Minibinder variants against Tubulin-specific chaperone A

Target, Tubulin-specific chaperone A: MPPLSPLSIATAAVQRLVKEEASYHRELKQQEDRIKRLEAEQPGEDADGNREYMLKQEHQALEETKKVLPNMKQKILESIAKVDHLLVEEGQKGMGSNVADINAAKEAISQAKTAIREVS

Starting binder: SNYEIFEWLLDQALALENDPEFPQEDRPTLRQLRQMLREIELEFIDNPNMTEEEAQEMHERLQEAYRILMELKRRDREHRRRLNQ

Computed backbone of the complex, before any changes:
């Protein structure tokens, strides 16, 4: 089994954090849509007095999801910095450098920076 | 290997995060699991030459993450069962 490359592991870490951030944005959208549906219901249609309670629970869940997003952006920025550092070290190997790992790392950084800018 | 176990756990956790039907009440626990796995990931990056003792400690951390993931999956199955009733 080949040895684990810190550059490739850090590259995968960036990619996974970007996917996780996208998942939180989807969750936010779904929570907002559920809240809009509950707000649009007529008082007697689906509620035995539960609508107000369910709205409270959904707003609480929405606020918890919102708290995660600033931390996710910081984690992505930190992971980009770690990949950048490891890219410098890999490039210093000259002929011994792993070109595939370098290219994957650069692509992952580019995609992560795009993801951060689109949701800022 | 520890890294293969770690990758599997991350993939499973992400799958739960991406599922809109995953119980909202359990999402904070899922976030805690992801944080545990992120700390483990950083250790793989920062310590590529773990000693045997460090690898055993890592394995124990992975086992704890696995227990949390399995409980989340159990709760998810129970939640889906109630929705189908």
């Amino acid at each position: 089994m080949p040895p684990l490359s810190p550059l490739s592991i850090a590259t995968a870490a960036v990619q996974r954090l970007v996917k996780e951030e996208a998942s939180y944005h989807r969750e936010l959208k779904q929570q907002e849509d559920r809240i809009k549906r509950l707000e649009a219901e007529q008082p007697g249609e689906d509620a035995d007095g539960n609508r107000e309670y369910m709205l409270k629970q959904e707003h609480q869940a929405l606020e918890e999801t919102k708290k995660v997003l600033p931390n996710m952006k910081q984690k992505i920025l930190e992971s980009i910095a770690k990949v950048d550092h490891l890219l410098v070290e890999e490039g210093q190997k000259g002929m011994g450098s792993n070109v595939a790992d370098i290219n994957a790392a650069k692509e992952a950084i580019s995609q992560a920076k795009t993801a951060i800018r689109e949701v800022s | 290997s520890n890294y293969e176990i770690f990758e599997w756990l991350l993939d499973q956790a992400l799958a739960l995060e991406n599922d809109p039907e995953f119980p909202q009440e359990d999402r904070p626990t899922l976030r805690q699991l992801r944080q545990m796995l992120r700390e483990i990931e950083l250790e793989f990056i920062d310590n590529p030459n773990m000693t045997e003792e460090e690898a055993q400690e890592m394995h124990e951390r992975l086992q704890e993450a696995y227990r949390i993931l399995m409980e989340l999956k159990r709760r998810d199955r129970e939640h889906r069962r109630r929705l189908n009733q």

All structures and binding effects here are computed predictions, and experiments might show something different.

Step 1. The mutation p.Arg38Ile, in the binder's second helix, leaves predicted affinity about level with the starting design. Arginine rests against target Leu17 and Lys75, whereas isoleucine lies against target Glu20, Met72 and Lys75. Gains elsewhere, including a hydrogen bond from binder Arg31 to target Thr65, may be offset by losses such as the salt bridge from binder Asp46 to target Lys82. The starting design remains the current lead.

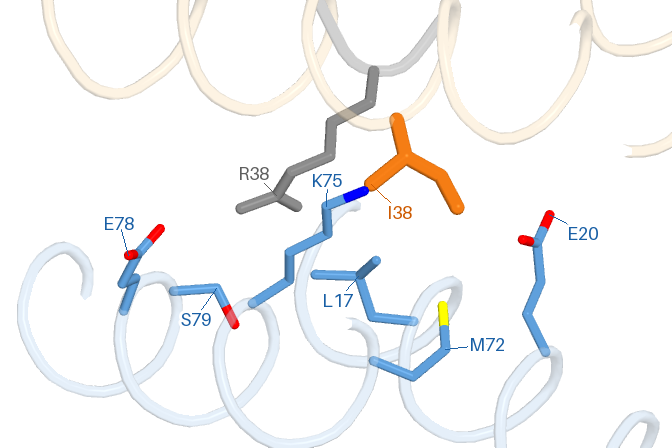
Close-up of p.Arg38Ile near target Leu17, Glu20, Met72 and Lys75, with the old side chain gray, the new one orange and target residues blue. Here and below, any dashes link polar atoms that lie close in one sampled model; the discussion ignores those that don't recur across predictions.

Step 2. With p.Gln35His, also in helix 2, predicted affinity decreases sharply. The glutamine only grazes target Lys75, and the histidine variant cannot be placed reliably on the target. So slight an original contact does not explain so large a loss, and the mutation is dropped.

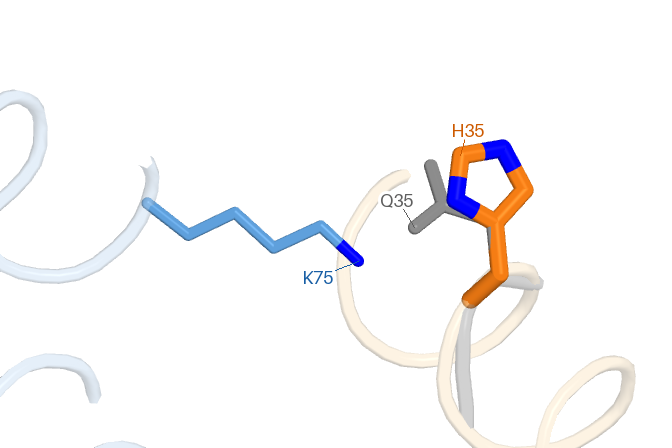
The p.Gln35His variant laid onto the earlier design's pose, beside target Lys75.

Step 3. Changing both helices with p.Glu17Gln/p.Gln35Glu gives a large increase in predicted affinity. Binder Glu17 sits close to the like charge of target Glu20; neutral Gln17 instead lies against target Ser23 and Tyr24 and hydrogen-bonds to target Glu27. At position 35, a faint contact with target Lys75 gives way to no stable contact. Relief of repulsion at position 17 is a plausible cause, but neither mutation is tested alone. The pair is carried forward as the current lead.

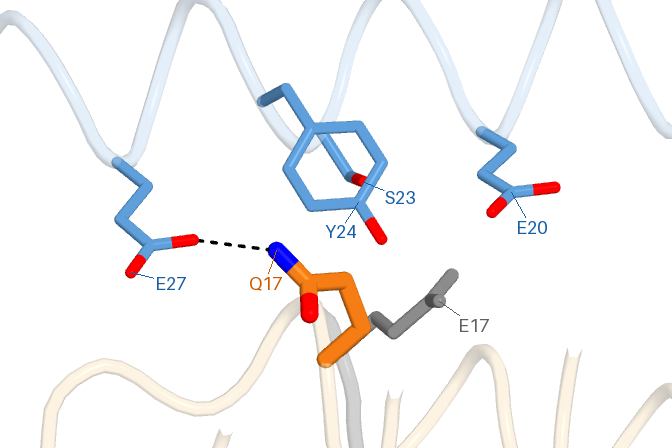
The site of p.Glu17Gln, with target Glu20, Ser23, Tyr24 and Glu27.

Step 4. For p.Tyr3Ile/p.Asp11Thr, both in helix 1, predicted affinity decreases steeply. The tyrosine ring covers target Leu4 and Ile9, while the shorter isoleucine scarcely reaches Leu4. Threonine has no charge with which to replace the salt bridge from binder Asp11 to target Arg16. A hydrophobic contact and a charge pair disappear together, so either could be responsible. Neither mutation is kept.

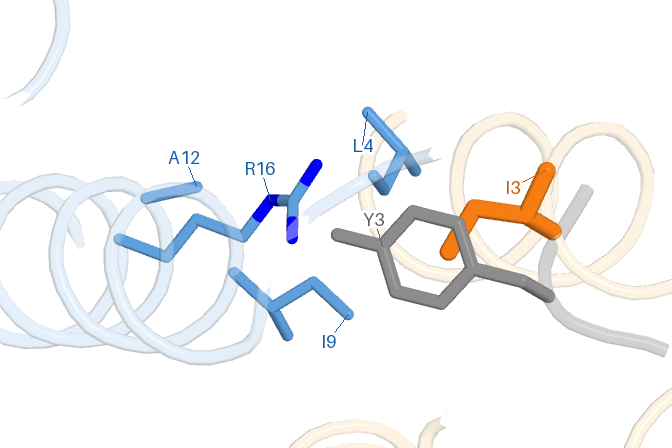
A view of p.Tyr3Ile with target Leu4, Ile9, Ala12 and Arg16.

Step 5. The charge reversal p.Arg38Asp decreases predicted affinity. Arginine leans on target Leu17 and Lys75, despite sharing the lysine's charge. Aspartate forms a salt bridge with that lysine, but gives up the packing and brings a negative charge near target Glu20. Since isoleucine is tolerated in step 1, nonpolar bulk may matter more here than pairing with the lysine. Arg38 stays.

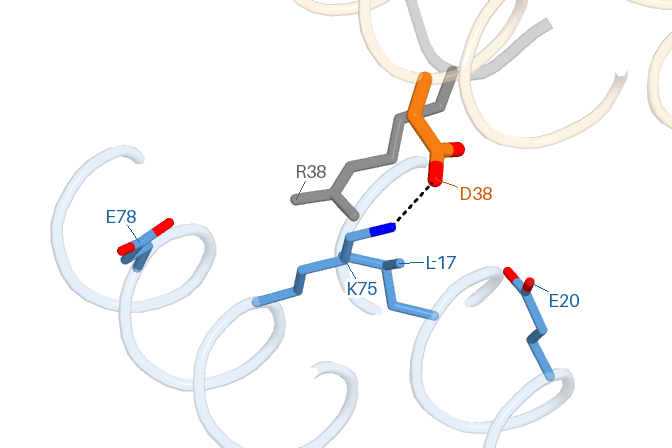
Target Leu17, Glu20, Lys75 and Glu78 around p.Arg38Asp.

Step 6. Early in helix 2, p.Pro28Asn brings a decrease in predicted affinity. Both side chains only brush target Glu64, but nearby binder Arg31 loses its salt bridge to that residue. Proline restricts the backbone, so its removal may alter how this stretch presents its neighbors, although the direct contacts do not settle the cause. The current lead keeps Pro28.

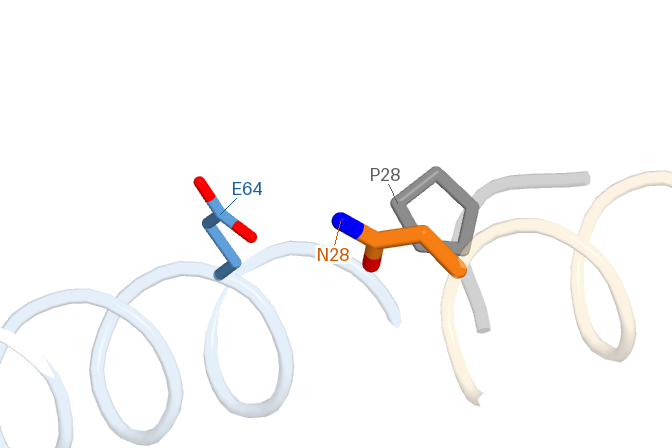
The mutation p.Pro28Asn beside target Glu64.

Step 7. Adjacent helix 2 residues change in p.Glu41Lys/p.Leu42Gly, and predicted affinity decreases greatly. In the current lead, Glu41 sits against target Ala13 and Leu42 skims target Lys82; the variant has no dependable modelled binding position. Lysine reverses a charge and glycine tends to destabilize helices, but this step cannot separate those possible costs. Both are discarded.

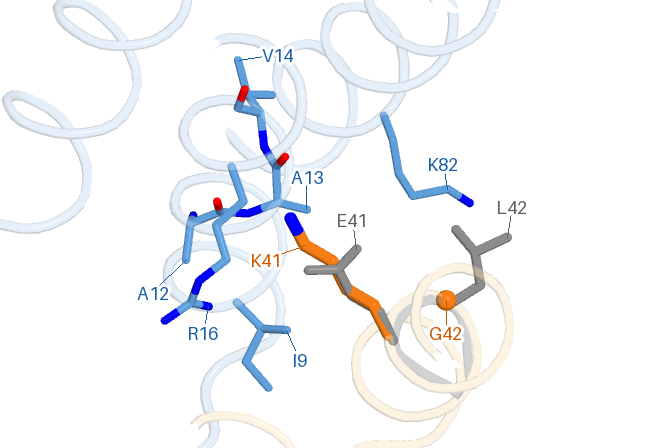
The p.Glu41Lys/p.Leu42Gly variant overlaid on the earlier pose, with target Ile9, Ala13, Arg16 and Lys82.

Step 8. Taken alone, p.Glu41Lys also causes a large decrease in predicted affinity, so the glycine is not needed for the loss. Again no trustworthy complex emerges. Besides touching target Ala13, Glu41 forms a salt bridge with target Arg16 in the starting design, which suggests that a lysine here would face a repelling positive charge. Glu41 is retained.

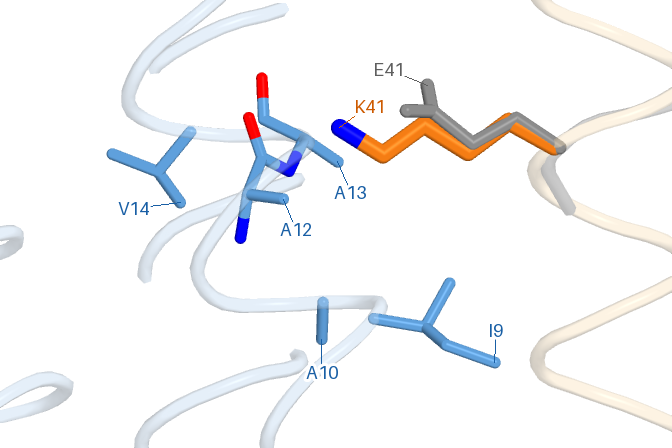
The p.Glu41Lys variant overlaid on the earlier pose, near target Ile9, Ala10, Ala12 and Ala13.

Step 9. Under p.Gln17Ser/p.Asn18Arg, in helix 1, predicted affinity decreases. Serine appears too short to reproduce the glutamine's contacts with target Ser23, Tyr24 and Glu27. Arginine at position 18 loses the asparagine's hydrogen bond to target Arg26 and only skirts that residue and Ser23. Both positions lose their hold on this largely polar patch, and the current lead is unchanged.

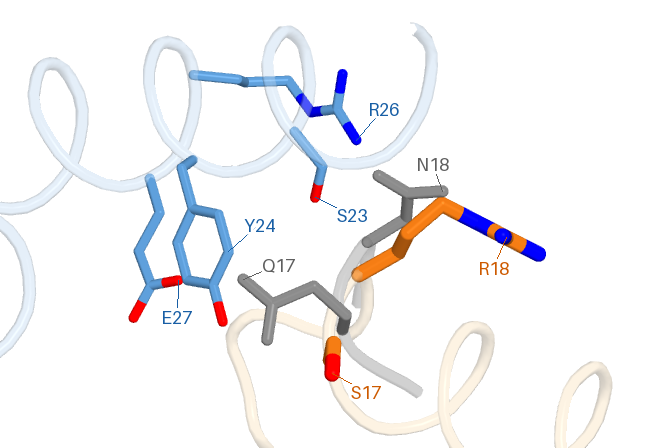
The pair p.Gln17Ser/p.Asn18Arg facing target Ser23, Tyr24, Arg26 and Glu27.

Step 10. Shortening a helix 1 side chain with p.Leu10Ala increases predicted affinity. Alanine still touches target Arg16, as leucine does, and binder Phe6 now settles against that arginine too. The smaller residue may allow a closer fit around the long target side chain. The gain comes despite the loss of salt bridges from binder Glu7 to target Arg16 and from binder Arg31 to target Glu64. Ala10 joins the current lead.

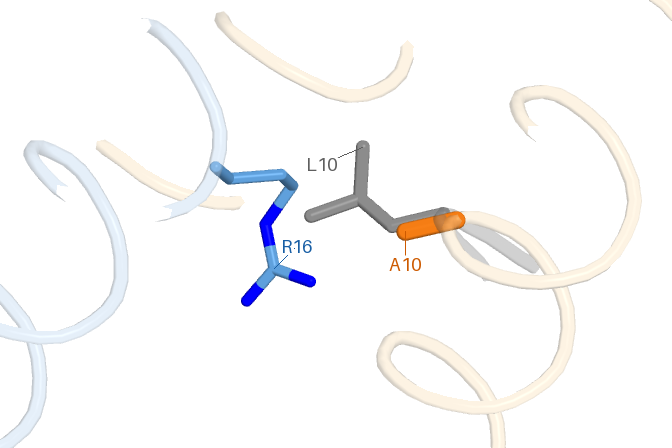
Close-up of p.Leu10Ala and target Arg16.

Step 11. The helix 2 pair p.Arg27Tyr/p.Glu35Gln decreases predicted affinity. Tyrosine preserves the arginine's packing against target Glu27 and adds a hydrogen bond, but removes a positive charge beside that acid. Binder Glu35, which forms a salt bridge with target Lys75 in the current lead, becomes a glutamine with no lasting contact. Poorer charge matching at either site could explain the result, and the pair is set aside.

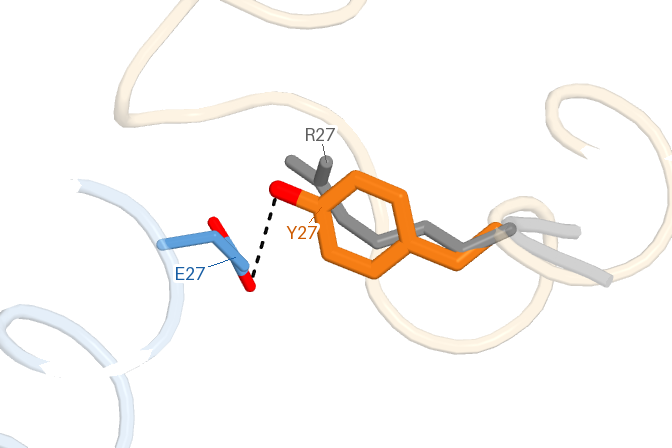
The mutation p.Arg27Tyr next to target Glu27.

Step 12. With p.Tyr3Val/p.Ile45Trp, the decrease in predicted affinity is large. Binder Tyr3 and Ile45 converge from different helices on target Ile9, with Tyr3 also reaching target Leu4 and Ile45 reaching target Ala10 and Lys82. The variant's placement is too uncertain to read contacts from. Valine may be too small for its site, or tryptophan too bulky for its own. Neither is carried forward.

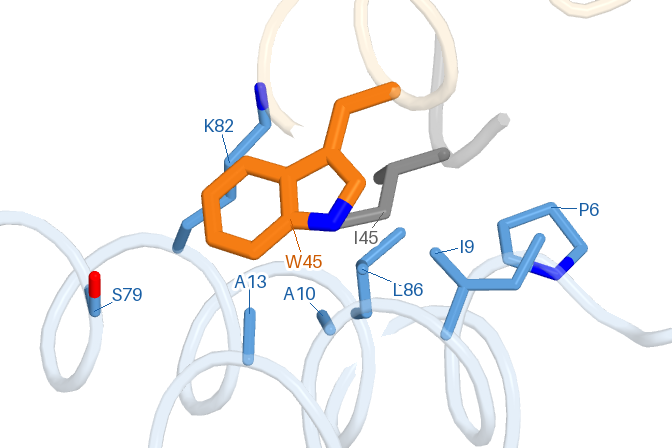
The mutation p.Ile45Trp laid onto the earlier pose, among target Pro6, Ile9, Ala10, Lys82 and Leu86.

Step 13. Late in helix 2, p.Phe44Met makes little difference to predicted affinity. Phenylalanine lies against target Ile9, while methionine makes only marginal contact. The ring may be dispensable because binder Tyr3 and Ile45 also cover that isoleucine. With no clear gain, the current lead keeps Phe44.

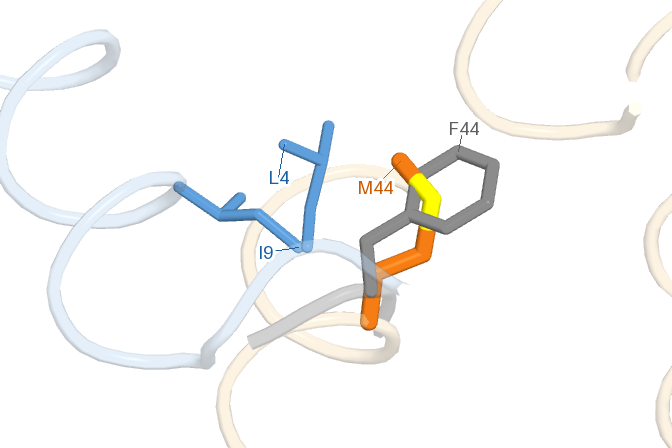
A view of p.Phe44Met with target Leu4 and Ile9.

Step 14. Combining p.Gln17His/p.Arg34Met increases predicted affinity. Histidine maintains the glutamine's contacts with target Ser23, Tyr24 and Glu27 and adds a hydrogen bond to Ser23, as does binder Asn18. In helix 2, methionine gives up the arginine's salt bridge to target Glu20, yet still rests against that residue and now also against Tyr24. Extra hydrogen bonding and nonpolar contact with the tyrosine ring may both contribute. The two mutations enter the current lead together.

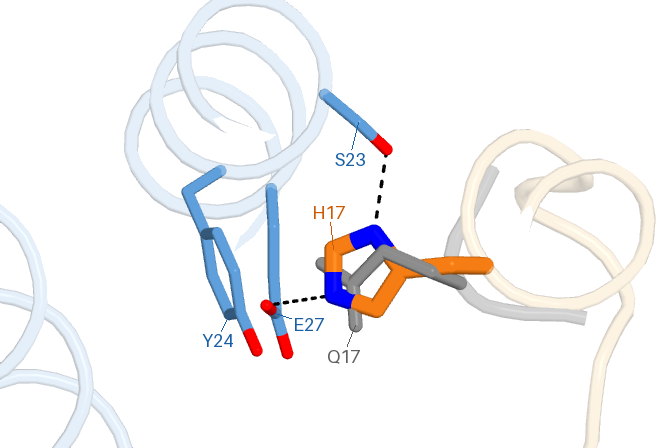
Target Ser23, Tyr24 and Glu27 around p.Gln17His.

Step 15. After p.Glu41Phe, predicted affinity decreases. The ring spreads over target Ala12, Ala13 and Arg16, but cannot form the glutamate's salt bridge with Arg16. Binder Tyr3, Arg31 and Glu35 also lose their interactions with target Ile9, Thr65 and Lys75, respectively. Together with the lysine result, this suggests that negative charge is worth more here than added hydrophobic surface. Glu41 stays.

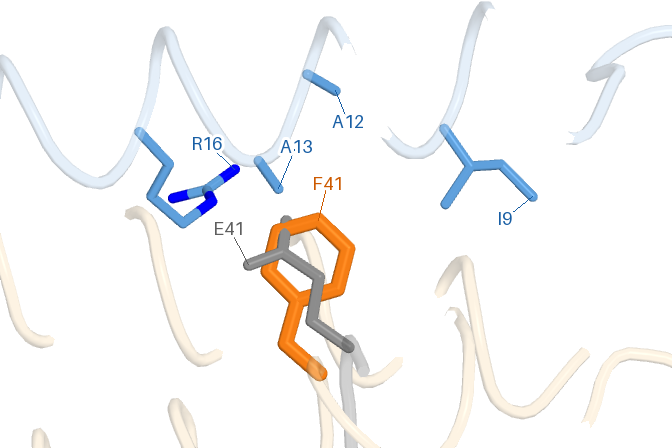
The site of p.Glu41Phe, with target Ile9, Ala12, Ala13 and Arg16.

Step 16. Introducing p.Met34Phe leaves predicted affinity essentially unchanged. Both side chains lie against target Glu20 and Tyr24, so the site seems to accept a flexible or an aromatic hydrophobic residue. Elsewhere, binder Arg38 gains a hydrogen bond to target Ser79 while binder Arg31 loses one to target Thr65. Met34 remains in the current lead.

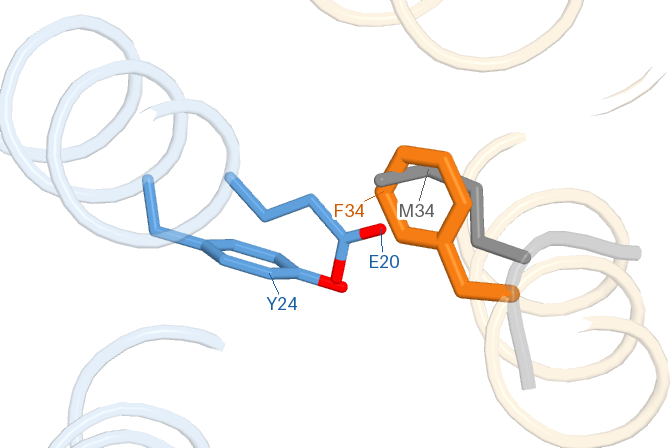
Close-up of p.Met34Phe beside target Glu20 and Tyr24.

Step 17. Near the start of helix 2, p.Gln24Glu holds predicted affinity roughly steady. The glutamine's hydrogen bond to target Arg34 becomes a salt bridge, with packing preserved. However, the new acid lies near target Glu27, and binder Glu35 loses its bridge to target Lys75. These effects may cancel, and the mutation is not adopted.

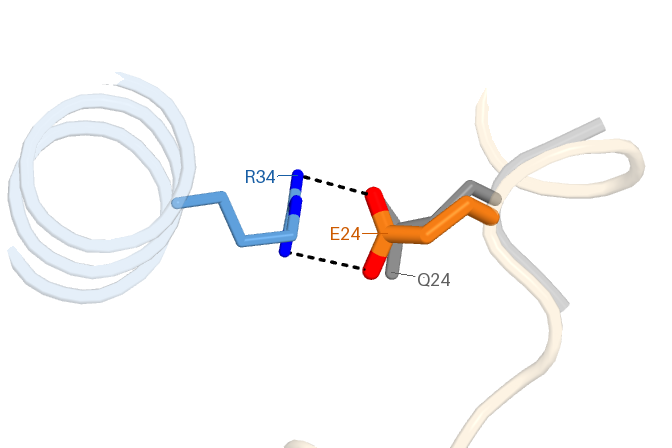
The mutation p.Gln24Glu with target Arg34.

Step 18. For p.Leu14Lys/p.Asp46Asn, the result is a decrease in predicted affinity. In helix 1, leucine nestles against target Lys19 and Glu20, whereas lysine loses that packing and puts a like charge near Lys19. In helix 2, asparagine reduces the salt bridge with target Lys82 to a hydrogen bond. Binder Asp11 also loses its bridge to target Arg16, and binder His17 its hydrogen bond to target Ser23. Either mutation could be costly, and both are dropped.

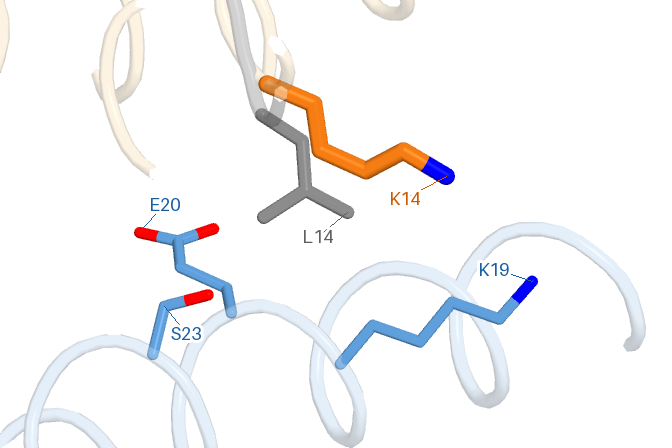
A view of p.Leu14Lys near target Lys19, Glu20 and Ser23.

Step 19. Removing a charge from each helix with p.Asp11Gln/p.Arg31Phe decreases predicted affinity. Gln11 finds no stable partner in place of the aspartate's salt bridge to target Arg16. Phe31 keeps contact with target Tyr24 and reaches target Val68, but forfeits the arginine's salt bridge to target Glu27 and hydrogen bond to target Thr65. The new packing apparently does not repay the combined polar losses, so the current lead stands.

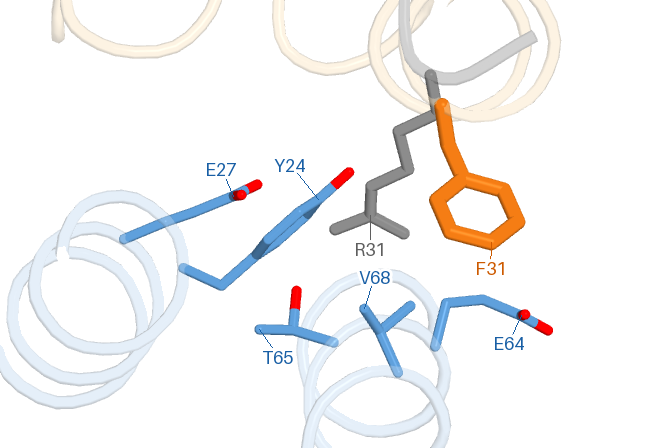
Target Tyr24, Glu27, Glu64, Thr65 and Val68 around p.Arg31Phe.

The best design overall is the one from step 14. It carries p.Leu10Ala/p.Glu17His/p.Arg34Met/p.Gln35Glu relative to the start, and its predicted affinity is far higher.

Final binder: SNYEIFEWLADQALALHNDPEFPQEDRPTLRQLMEMLREIELEFIDNPNMTEEEAQEMHERLQEAYRILMELKRRDREHRRRLNQ

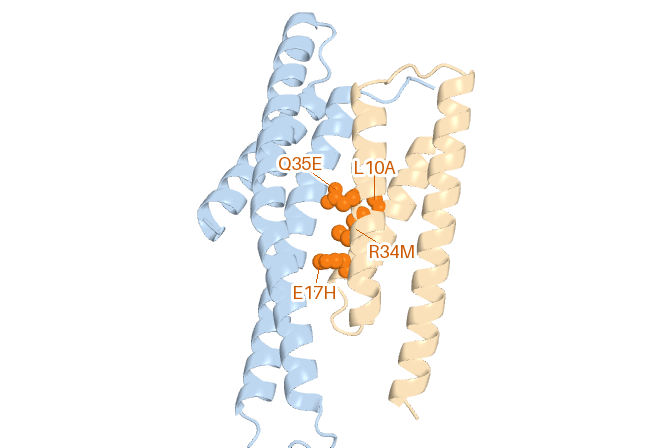
The whole final complex, with the target pale blue, the binder pale orange and side chains that differ from the start as orange spheres.

The predictions favor a binder whose two interface helices combine hydrophobic cover with locally matched charges. At one end, binder Tyr3 and Ile45 cover the patch formed by target Leu4, Ile9 and Ala10, while position 44 accepts phenylalanine or methionine. Around target Arg16, single mutations support a small side chain at binder position 10 and glutamate at 41. They also support proline at 28 and a side chain able to pack at 38, either arginine or isoleucine.

Other preferences rest mainly on paired mutations and are less certain. Along target Glu20 to Glu27, the predictions favor a neutral hydrogen-bonding residue with enough reach at binder position 17, such as histidine or glutamine, with asparagine at 18, leucine at 14, arginine at 31 and methionine or phenylalanine at 34. Acids at binder positions 11, 35 and 46 complement target Arg16, Lys75 and Lys82, respectively.

The modelled results argue against lysine facing target Arg16 or Lys19, acids at binder positions 17 or 38 beside target Glu20, histidine at 35, and shrinking Tyr3 while enlarging Ile45. They also discourage trading the charges of binder Glu41 or Arg31 for aromatic packing. A new salt bridge brings no predicted gain at positions 24 or 38, where the added acid also approaches an acid on the target.